# Reading side-chain swaps in a minibinder against a Methanopyri protein

The target is a Methanopyri protein annotated as containing a tRNA(Ile)-lysidine/2-thiocytidine synthase N-terminal domain. The site is an arginine-rich surface of helices and loops, interspersed with hydrophobic side chains.

Target sequence: MRRKVRECLERTGHPRPGSKIVVAMSGGKDSFATAYGLVELSEEEDWKVIGAHVIVETEAGEIEARDVVEEQAELLGIDVHVLKPSKTVEEAAEEMKARKPCYACRTLRRIELGRFSEDICADYIALGHTLDDAAATVILSLLTGAPRIKVLGYVGSGRRPLLLRPLVRCPEEVTEELVNEVGVDTVATEEVCPYRSGEDLRDVVSDFLDEVERRIPTVKGNVVGTALRTISGR

Starting binder: VSEEVERKGEKALAKIRKAMEYDPDFPGPPPTLVRKDGKVYIRFYDEEGEPAMTFLVTSELFRDQARYNFGLDL

In silico complex, binder last:
């Protein structure tokens, strides 16, 4: 895990010594692995790692994994801050005319993470995107006819706090192995989210790539690698 | 629809489109400006090209979306 995070950082921009990094902790395996890798490197790299967990309220109850996240944060020896949007998913979905409640949920989470991170003057917000997500994004950009091939990078562009994706070249199987080796509890999205359907185009693409991987084990790395070479004009 | 609100919506749309062109988190078609019932909205589309979200330009929610998801002060 530590080597994968270091390799990604070296390719796409290494956070400077003294950086304050907010890690989004959902309770899932990928967010835990992200936090784990950042914490493991934090003393060597002089980073301050702070956890953040967003609790989103729905009519069916709160979407949260607080107990799991607090146990994960305790294991990692970091503080975790619990954030709660002022709107429910239904209120936000109505206001933004969201076709699916998941769009409102993601919007609320991103806003709360951003607000908190800005308030504490964080330099980065770390997200748990993996190689699987990067490969799916390449394929989606092709399928949707985007003007450019889109590859999830290590560091986003724009204003501080910047998005950071430490695991974006790390296969999801590696995050699963880490969780199993550590023996920490995690939650799956379908266990805590009442809206998950699995029918979005991204889900279709992810399932397709998983199927192809059974025949071409390197397919996700191949997709991302070819896309990166194409973007660079090589 | 006031001329000021429409101009604000057009400026916000241009900035968001530019941010999204290079942001891999938004692979769908570019958002559009929508007028309805005297109000100005920005409509985002999903990967299939269907309307996904429609934000009132003058709303706090849209301002927060622009600030924290696109890094834009509107």
């Amino acid at each position: 895990m530590r080597r994968k995070v270091r390799e990604c950082l070296e390719r796409t921009g290494h956070p400077r010594p003294g950086s304050k990094i907010v890690v989004a902790m959902s309770g899932g395996k990928d967010s835990f692995a992200t936090a784990y890798g950042l914490v493991e490197l934090s003393e060597e790299e002089d980073w301050k790692v702070i956890g953040a967990h967003v609790i989103v309220e729905t009519e069916a109850g709160e979407i949260e994994a607080r107990d799991v996240v607090e146990e994960q944060a305790e294991l990692l020896g970091i503080d975790v801050h619990v954030l709660k949007p002022s709107k429910t998913v239904e209120e936000a979905a109505e206001e933004m005319k969201a076709r699916k409640p998941c769009y409102a949920c993601r919007t609320l989470r991103r806003i709360e993470l951003g607000r908190f991170s800005e308030d504490i003057c964080a330099d980065y917000i770390a997200l748990g995107h993996t190689l699987d997500d990067a490969a799916a994004t390449v394929i989606l950009s092709l399928l949707t006819g985007a003007p450019r091939i889109k590859v999830l990078g290590y560091v986003g562009s724009g204003r501080r706090p910047l998005l950071l994706r430490p695991l974006v070249r790390c296969p999801e199987e590696v995050t699963e192995e880490l969780v199993n080796e550590v023996g920490v509890d995690t939650v799956a999205t379908e266990e805590v989210c009442p809206y998950r359907s699995g029918e979005d185009l991204r889900d279709v693409v992810s399932d397709f790539l998983d199927e192809v991987e059974r025949r071409i084990p390197t397919v996700k790395g191949n997709v991302v690698g070819t896309a990166l070479r194409t973007i660079s004009g090589r | 629809v006031s001329e000021e609100v429409e101009r604000k919506g057009e400026k916000a749309l241009a900035k968001i489109r530019k941010a999204m062109e290079y942001d891999p988190d938004f692979p769908g078609p570019p958002p559009t400006l929508v007028r309805k019932d005297g109000k100005v909205y920005i409509r985002f589309y999903d990967e299939e090209g269907e309307p996904a979200m429609t934000f009132l330009v003058t709303s706090e929610l849209f301002r927060d979306q622009a600030r924290y998801n696109f890094g834009l002060d509107l």

The binder has 74 residues, and every higher-numbered residue named here belongs to the target. It meets the site mainly through the loop after its first helix, its third strand and the preceding turn, and its second helix. All structures and outcomes are computed, and none has been measured. Each variant is compared with the working design, the best one so far.

## Gln65 to Val

Does this variant retain, exceed or fall short of the working design's binding?

It is predicted to retain it. In the second helix, both glutamine and valine only graze the target's Thr107 and Ile111, so little changes. Gln65 stays.

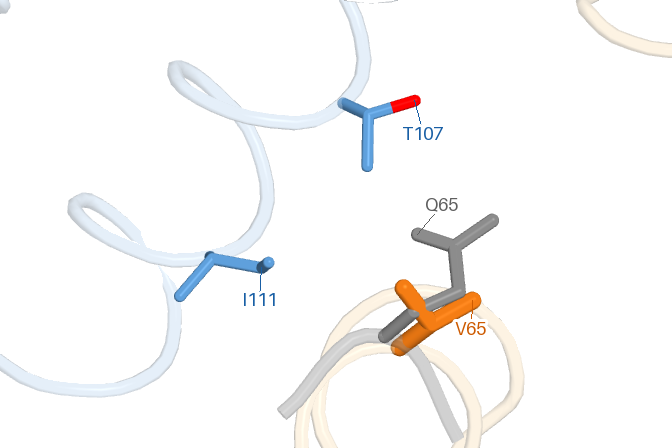
Gln65 to Val near Thr107 and Ile111, with the old side chain gray, the new one orange and target residues blue. Dashes in these pictures mark polar contacts in a single prediction; a bond that most other predictions lack is treated as absent in the text.

## Asp25 to Glu and Gln65 to Tyr

Would these swaps be worth keeping for binding?

Yes, predicted binding improves. Tyr65 rests against Thr107, plausibly because its ring reaches farther than glutamine or valine. In the loop, Glu25 keeps aspartate's salt bridge to Arg110 but loses the one to Arg165. Neither swap can be credited alone, and both enter the working design.

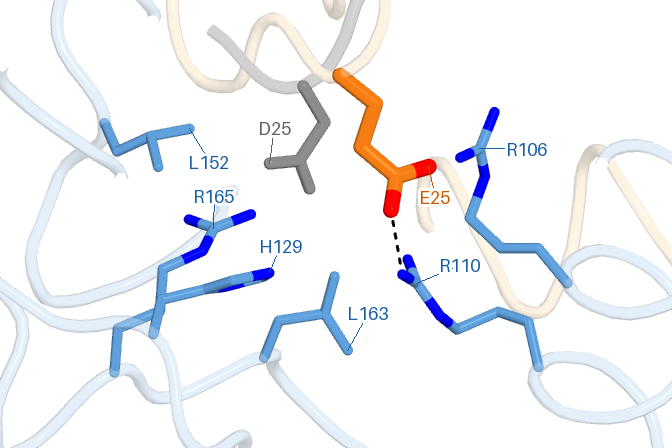
Asp25 to Glu near Arg106, Arg110 and Arg165.

## Glu47 to Ala

How does this variant fare against the target?

About equally, in the prediction. Glu47, in the turn before the third strand, leans on Leu140 and Leu201, which alanine hardly reaches. That packing appears dispensable, but with no gain, Glu47 stays.

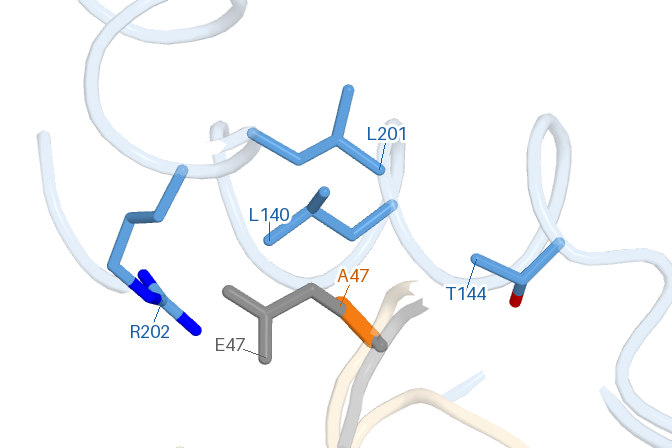
Glu47 to Ala near Leu140, Thr144 and Leu201.

## Pro24 to Gln, Tyr41 to Ile and Asp64 to Phe

Do these swaps help or harm binding?

Neither, by the prediction. Loop residue 24 trades packing on Lys150 for contact with Leu152 and hydrogen bonds to His129 and Arg202. Ile41, in the second strand, loses tyrosine's faint touch on Lys97. Helical Phe64 lies against Ile111 and Arg115 but cannot make aspartate's salt bridge to the latter. Gains and losses may cancel, and none of the swaps is kept.

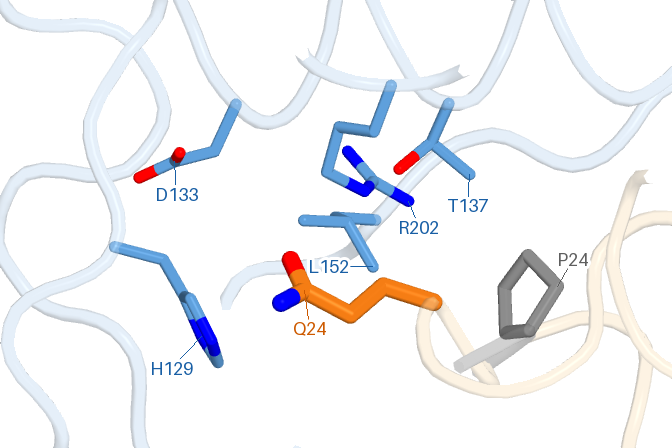
Pro24 to Gln near His129, Leu152 and Arg202, with the old binder overlaid on the new pose.

## Asp23 to Ser

In which direction does this swap shift affinity?

In neither; predicted affinity holds. The loop gives up a salt bridge to Arg165 and gains a backbone hydrogen bond to Lys150, suggesting that this charge is optional. Asp23 stays.

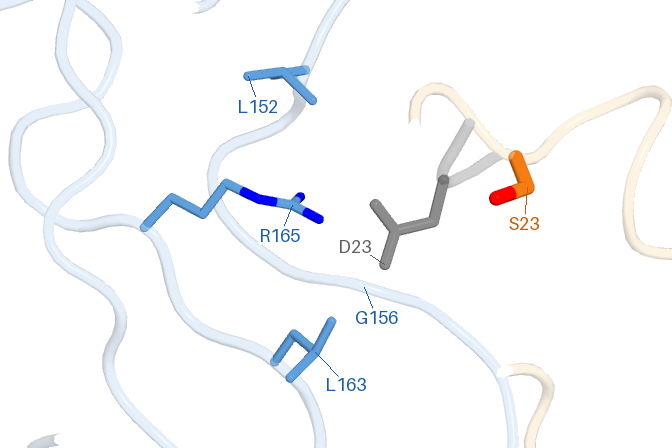
Asp23 to Ser near Leu152, Leu163 and Arg165.

## Asn69 to Glu

Does this swap make the binder stick better?

Yes, it improves modelled binding. Asn69, in the second helix, hydrogen-bonds to Arg110 and packs against it. Glutamate keeps the packing and forms salt bridges with both Arg106 and Arg110, while Glu25 also picks up Arg165. A negative charge probably suits this cluster of arginines better than a neutral amide. Glu69 joins the working design.

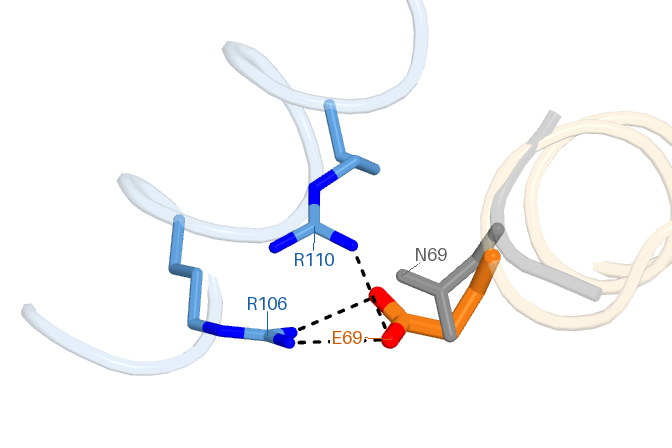
Asn69 to Glu beside Arg106 and Arg110.

## Asp73 to His

Is the working design's binding retained, exceeded or weakened?

It is predicted to be retained. Near the binder's C-terminus, Asp73 pairs with Arg159, whereas histidine only brushes Glu118. A salt bridge on a potentially mobile tail may be worth little. Asp73 stays.

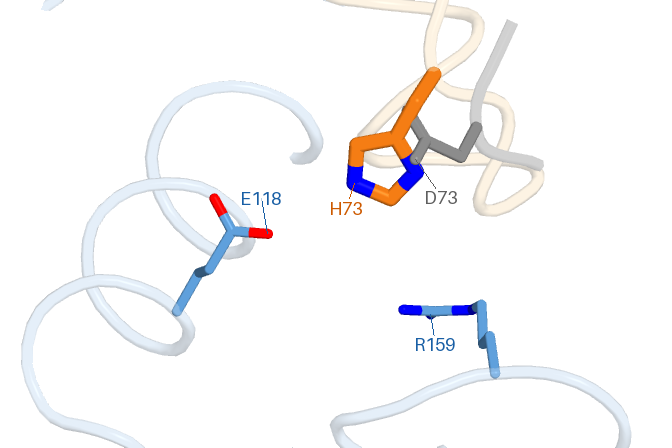
Asp73 to His near Glu118 and Arg159.

## Met20 to Ile and Tyr22 to Trp

If adopted, would these swaps benefit binding?

Not especially; computed binding barely changes. Position 20, in the first helix, loses its backbone hydrogen bond to Lys150. In the loop, Trp22 lies against Arg148 as tyrosine does, but without the hydrogen bond. These bonds seem not to be decisive, and neither swap is kept.

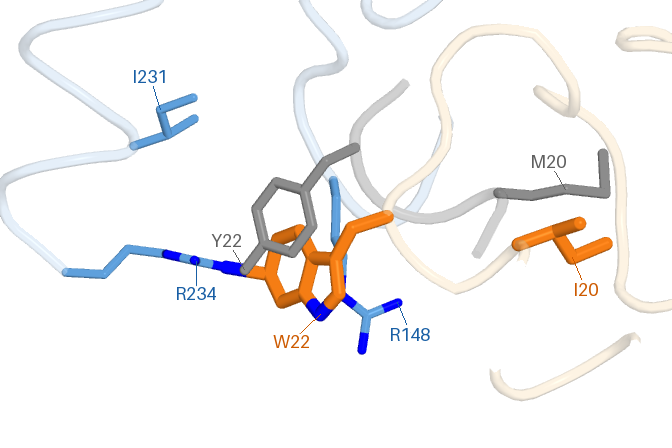
Tyr22 to Trp and Met20 to Ile, with Arg148, Ile231 and Arg234.

## Glu21 to Gln, Glu50 to Gly and Met53 to Leu

How does this variant fare?

It is predicted to fare worse. Positions 21 and 50 make only glancing contact before and after, near Arg148 and Arg99 respectively. In the third strand, Leu53 keeps methionine's contacts with Met96 and Tyr103 and adds Ala98. The contacts do not explain the decline, though removing two negative charges near a basic surface could contribute. All three swaps are dropped.

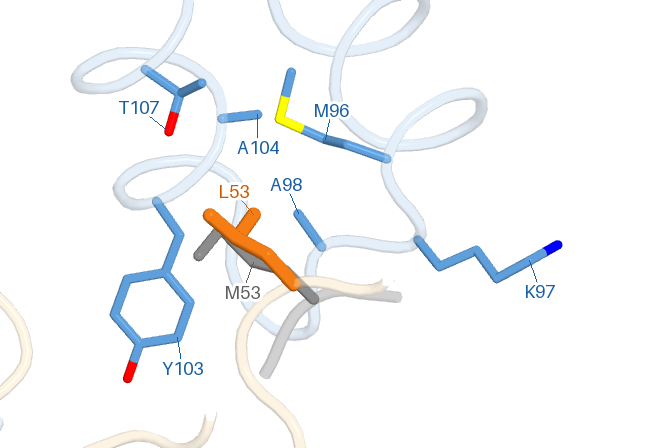
Met53 to Leu near Met96, Ala98 and Tyr103.

## Gly28 to Glu and Ala52 to Trp

Put plainly, do these swaps help or harm?

They harm predicted binding severely, leaving no reliable bound arrangement to inspect. In the working design, loop residue Gly28 skims Thr144, while Ala52 in the third strand hydrogen-bonds to the Arg99 backbone and sits against Tyr103. Tryptophan may be too bulky there, or the loop may need glycine's flexibility. The two possibilities cannot be separated, and both swaps are dropped.

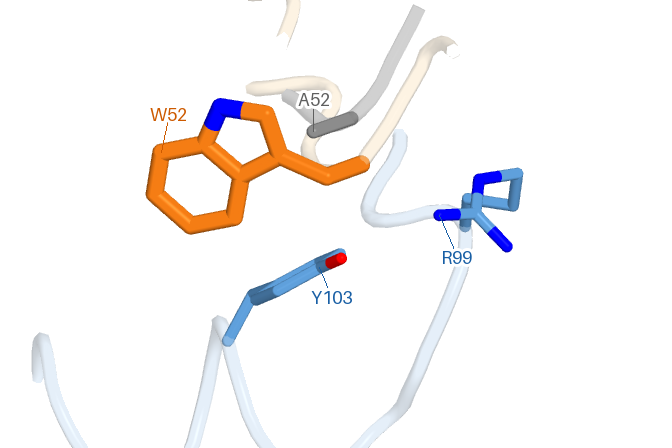
Ala52 to Trp near Arg99 and Tyr103, with the variant overlaid on the earlier design's pose.

## Leu61 to Asn

Which way does this swap move affinity?

Downward, in the prediction. Leu61, in the second helix, packs against Glu95 and Met96. Asparagine instead hydrogen-bonds to Glu95 and Arg115, while Met53 loses contact with Met96 and Tyr68 with Ile111. The polar bonds apparently cannot repay the lost hydrophobic packing. Leu61 stays.

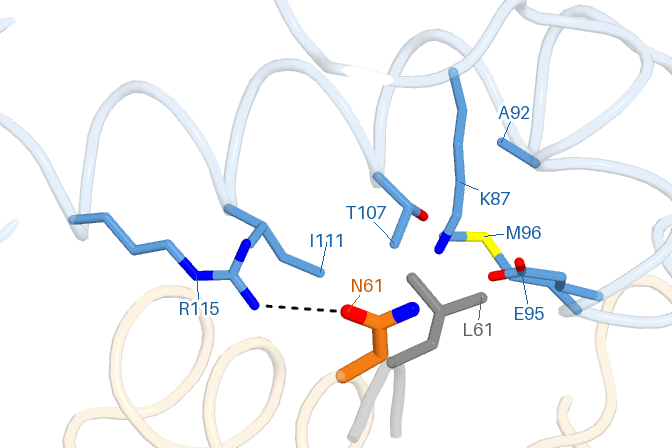
Leu61 to Asn near Glu95, Met96 and Arg115.

## Tyr68 to Arg

Does the binder hold the target better with this swap?

No, modelled binding worsens. Tyr68, also in the second helix, covers Ile111, Gly114, Arg115 and Glu118, and hydrogen-bonds to the last. Arginine keeps most of that packing and forms a salt bridge with Glu118. A flat, neutral ring probably fits better than a flexible cation beside Arg115. Tyr68 stays.

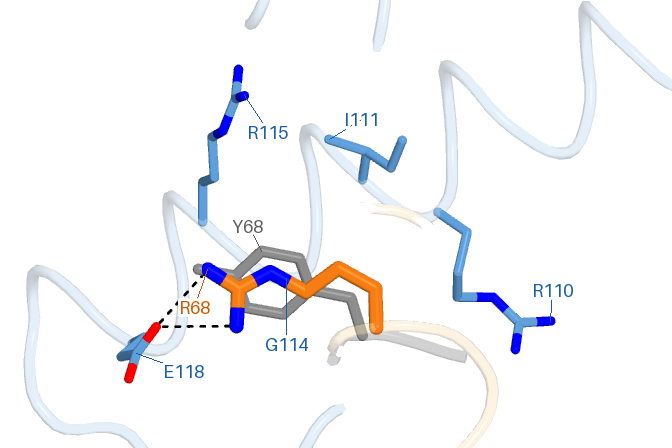
Tyr68 to Arg near Ile111, Gly114, Arg115 and Glu118.

## Met53 to Thr, Ser59 to His and Tyr68 to Leu

Does this variant match, exceed or fall short of the working design?

Its predicted binding falls far short. Leu68 loses the contact with Arg115 and the hydrogen bond to Glu118. Thr53 still touches Met96 and Tyr103 and adds Ala98, while loop residue 59 loses a faint contact with Glu95. The result fits a preference for tyrosine at 68, but any of the swaps could contribute. None is kept.

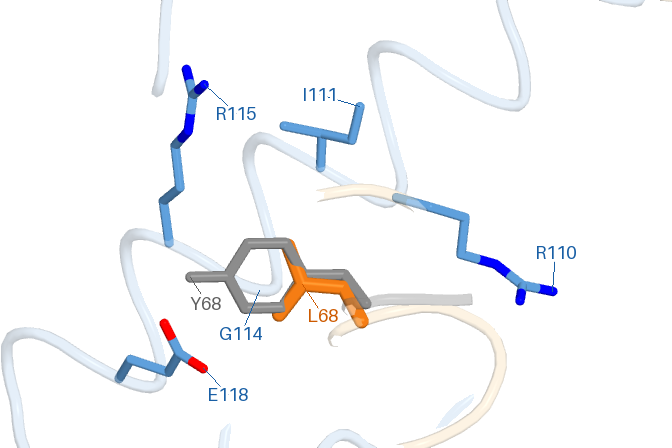
Tyr68 to Leu near Ile111, Arg115 and Glu118.

## Glu21 to Leu

Would this swap be worth adopting for binding?

Not particularly; predicted binding hardly moves. Glu21, in the first helix, only grazes Arg148 and Lys150. Leucine packs against Pro147 and Arg148, and its backbone hydrogen-bonds to Lys150, yet the extra contacts bring no evident benefit. Glu21 stays.

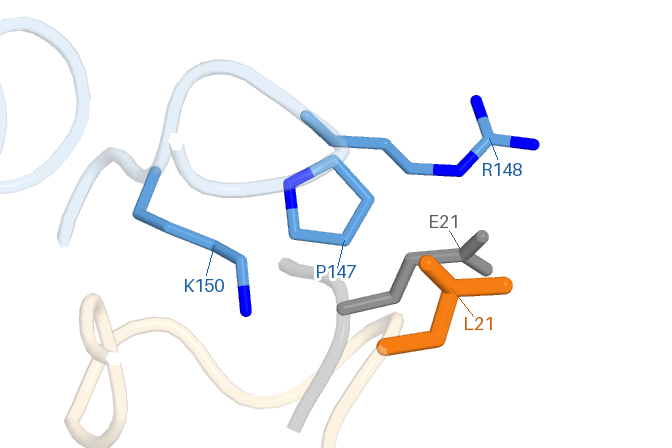
Glu21 to Leu near Pro147, Arg148 and Lys150.

## Leu61 to Phe

How does this variant compare with the working design?

It is predicted to fare about equally. Phenylalanine keeps the contacts with Glu95 and Met96 and extends to Ala92, Thr107 and Ile111. Taken with the asparagine result, this suggests that hydrophobic character matters more than added size. Leu61 stays.

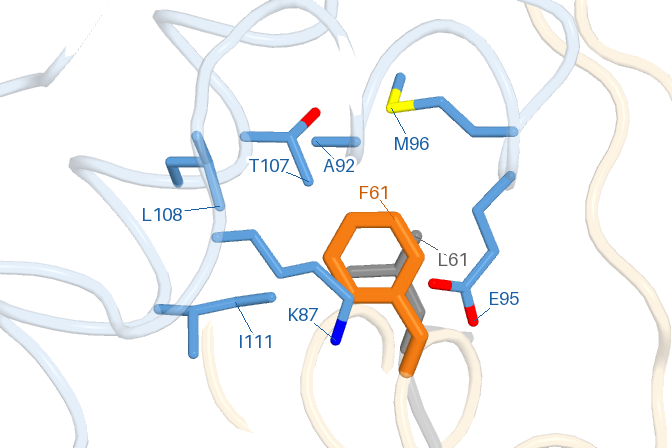
Leu61 to Phe among Ala92, Glu95, Met96, Thr107 and Ile111.

## Glu69 to Asp and Gly71 to Val

Is binding helped or harmed by these swaps?

Harmed, according to the model. Asp69 keeps both salt bridges, to Arg106 and Arg110, but no longer packs against Arg110. In the tail, Val71 presses on Arg159, which glycine scarcely touches. The shorter acid or the loss of glycine's backbone freedom could be responsible. Both swaps are dropped.

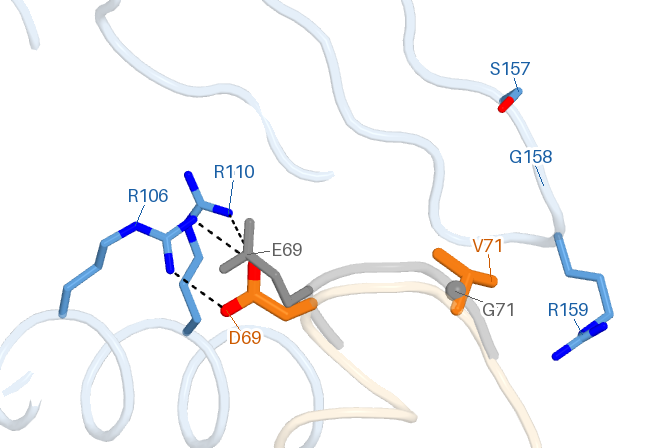
Glu69 to Asp and Gly71 to Val, with Arg106, Arg110 and Arg159.

## Glu25 to Trp

In which direction is affinity expected to shift?

In neither; it is predicted to stay level. Glu25 now forms salt bridges with Arg106, Arg110 and Arg165. Tryptophan replaces them with packing against Arg106, His129, Leu152 and Arg202, plus a backbone hydrogen bond to Arg202. Broad aromatic contact apparently substitutes for charge pairing here. Glu25 stays.

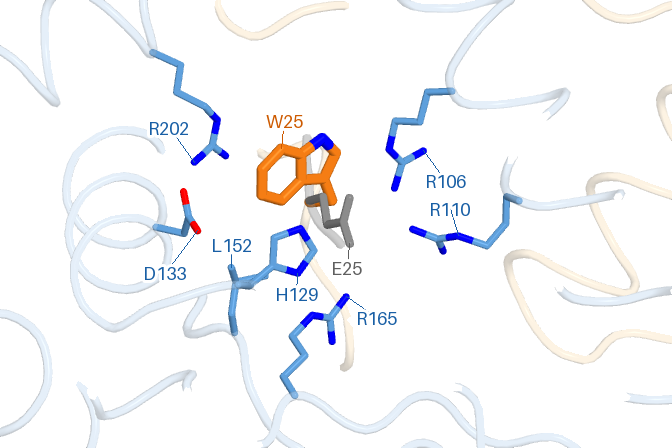
Glu25 to Trp near Arg106, His129, Leu152 and Arg202.

## Ala14 to Arg, Met20 to Val and Pro27 to Leu

Do these swaps make the binder stick better?

Yes, predicted binding improves. In the first helix, position 14 has no consistent target contact either way, and Val20 preserves the backbone hydrogen bond to Lys150. In the loop, Leu27 keeps proline's contacts with Leu140, Ser141 and Thr144 and also reaches Lys150. That added packing is a plausible cause, but no variant isolates it. All three swaps enter the working design.

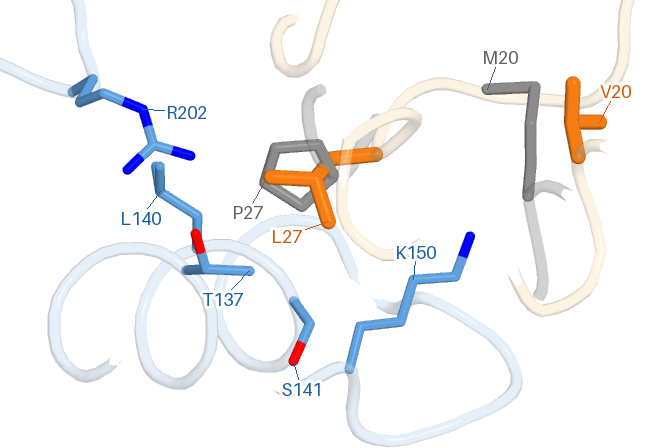
Pro27 to Leu and Met20 to Val, with Leu140, Ser141 and Lys150.

## What this target wants from a binder

The best design carries Arg14, Val20, Glu25, Leu27, Tyr65 and Glu69. It is predicted to bind far better than the starting binder, with a confidently modelled interface.

Final binder: VSEEVERKGEKALRKIRKAVEYDPEFLGPPPTLVRKDGKVYIRFYDEEGEPAMTFLVTSELFRDYARYEFGLDL

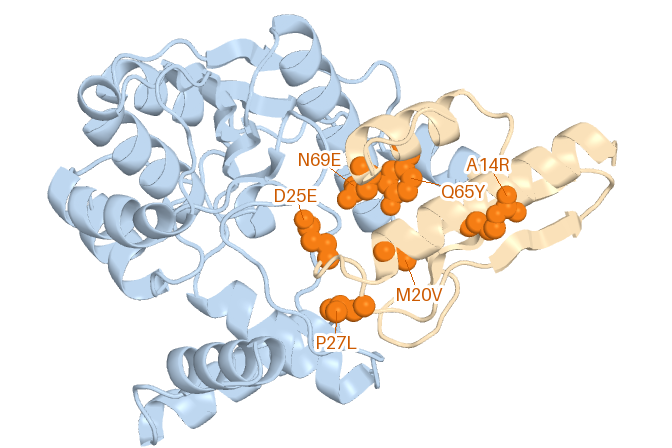
The final complex, with the target pale blue, the binder pale orange and side chains that differ from the start as orange spheres.

The predictions favor a second helix with leucine or phenylalanine at 61 against the target's Met96, tyrosine at 68 across Ile111 to Glu118, and glutamate at 69 facing Arg106 and Arg110. Glu69 is the only improvement traced to a single swap. Tyr65 and Leu27 add packing and are favored as members of their combinations.

The third strand pairs its backbone with the target's Met96 and Arg99, and the predictions support leaving Ala52 and Met53 as they are, although neither is changed alone. In the loop, position 25 accepts either an acid or tryptophan, and positions 21, 23, 47 and 73 each tolerate a swap.

The predictions argue against asparagine at 61, arginine at 68, and the combinations that replace Gly28 and Ala52, Glu69 and Gly71, or Met53 with its accompanying swaps. Extra contacts alone do not reliably raise predicted affinity. What the models favor is an acid at the arginine cluster, with the hydrophobic and aromatic packing beside it preserved.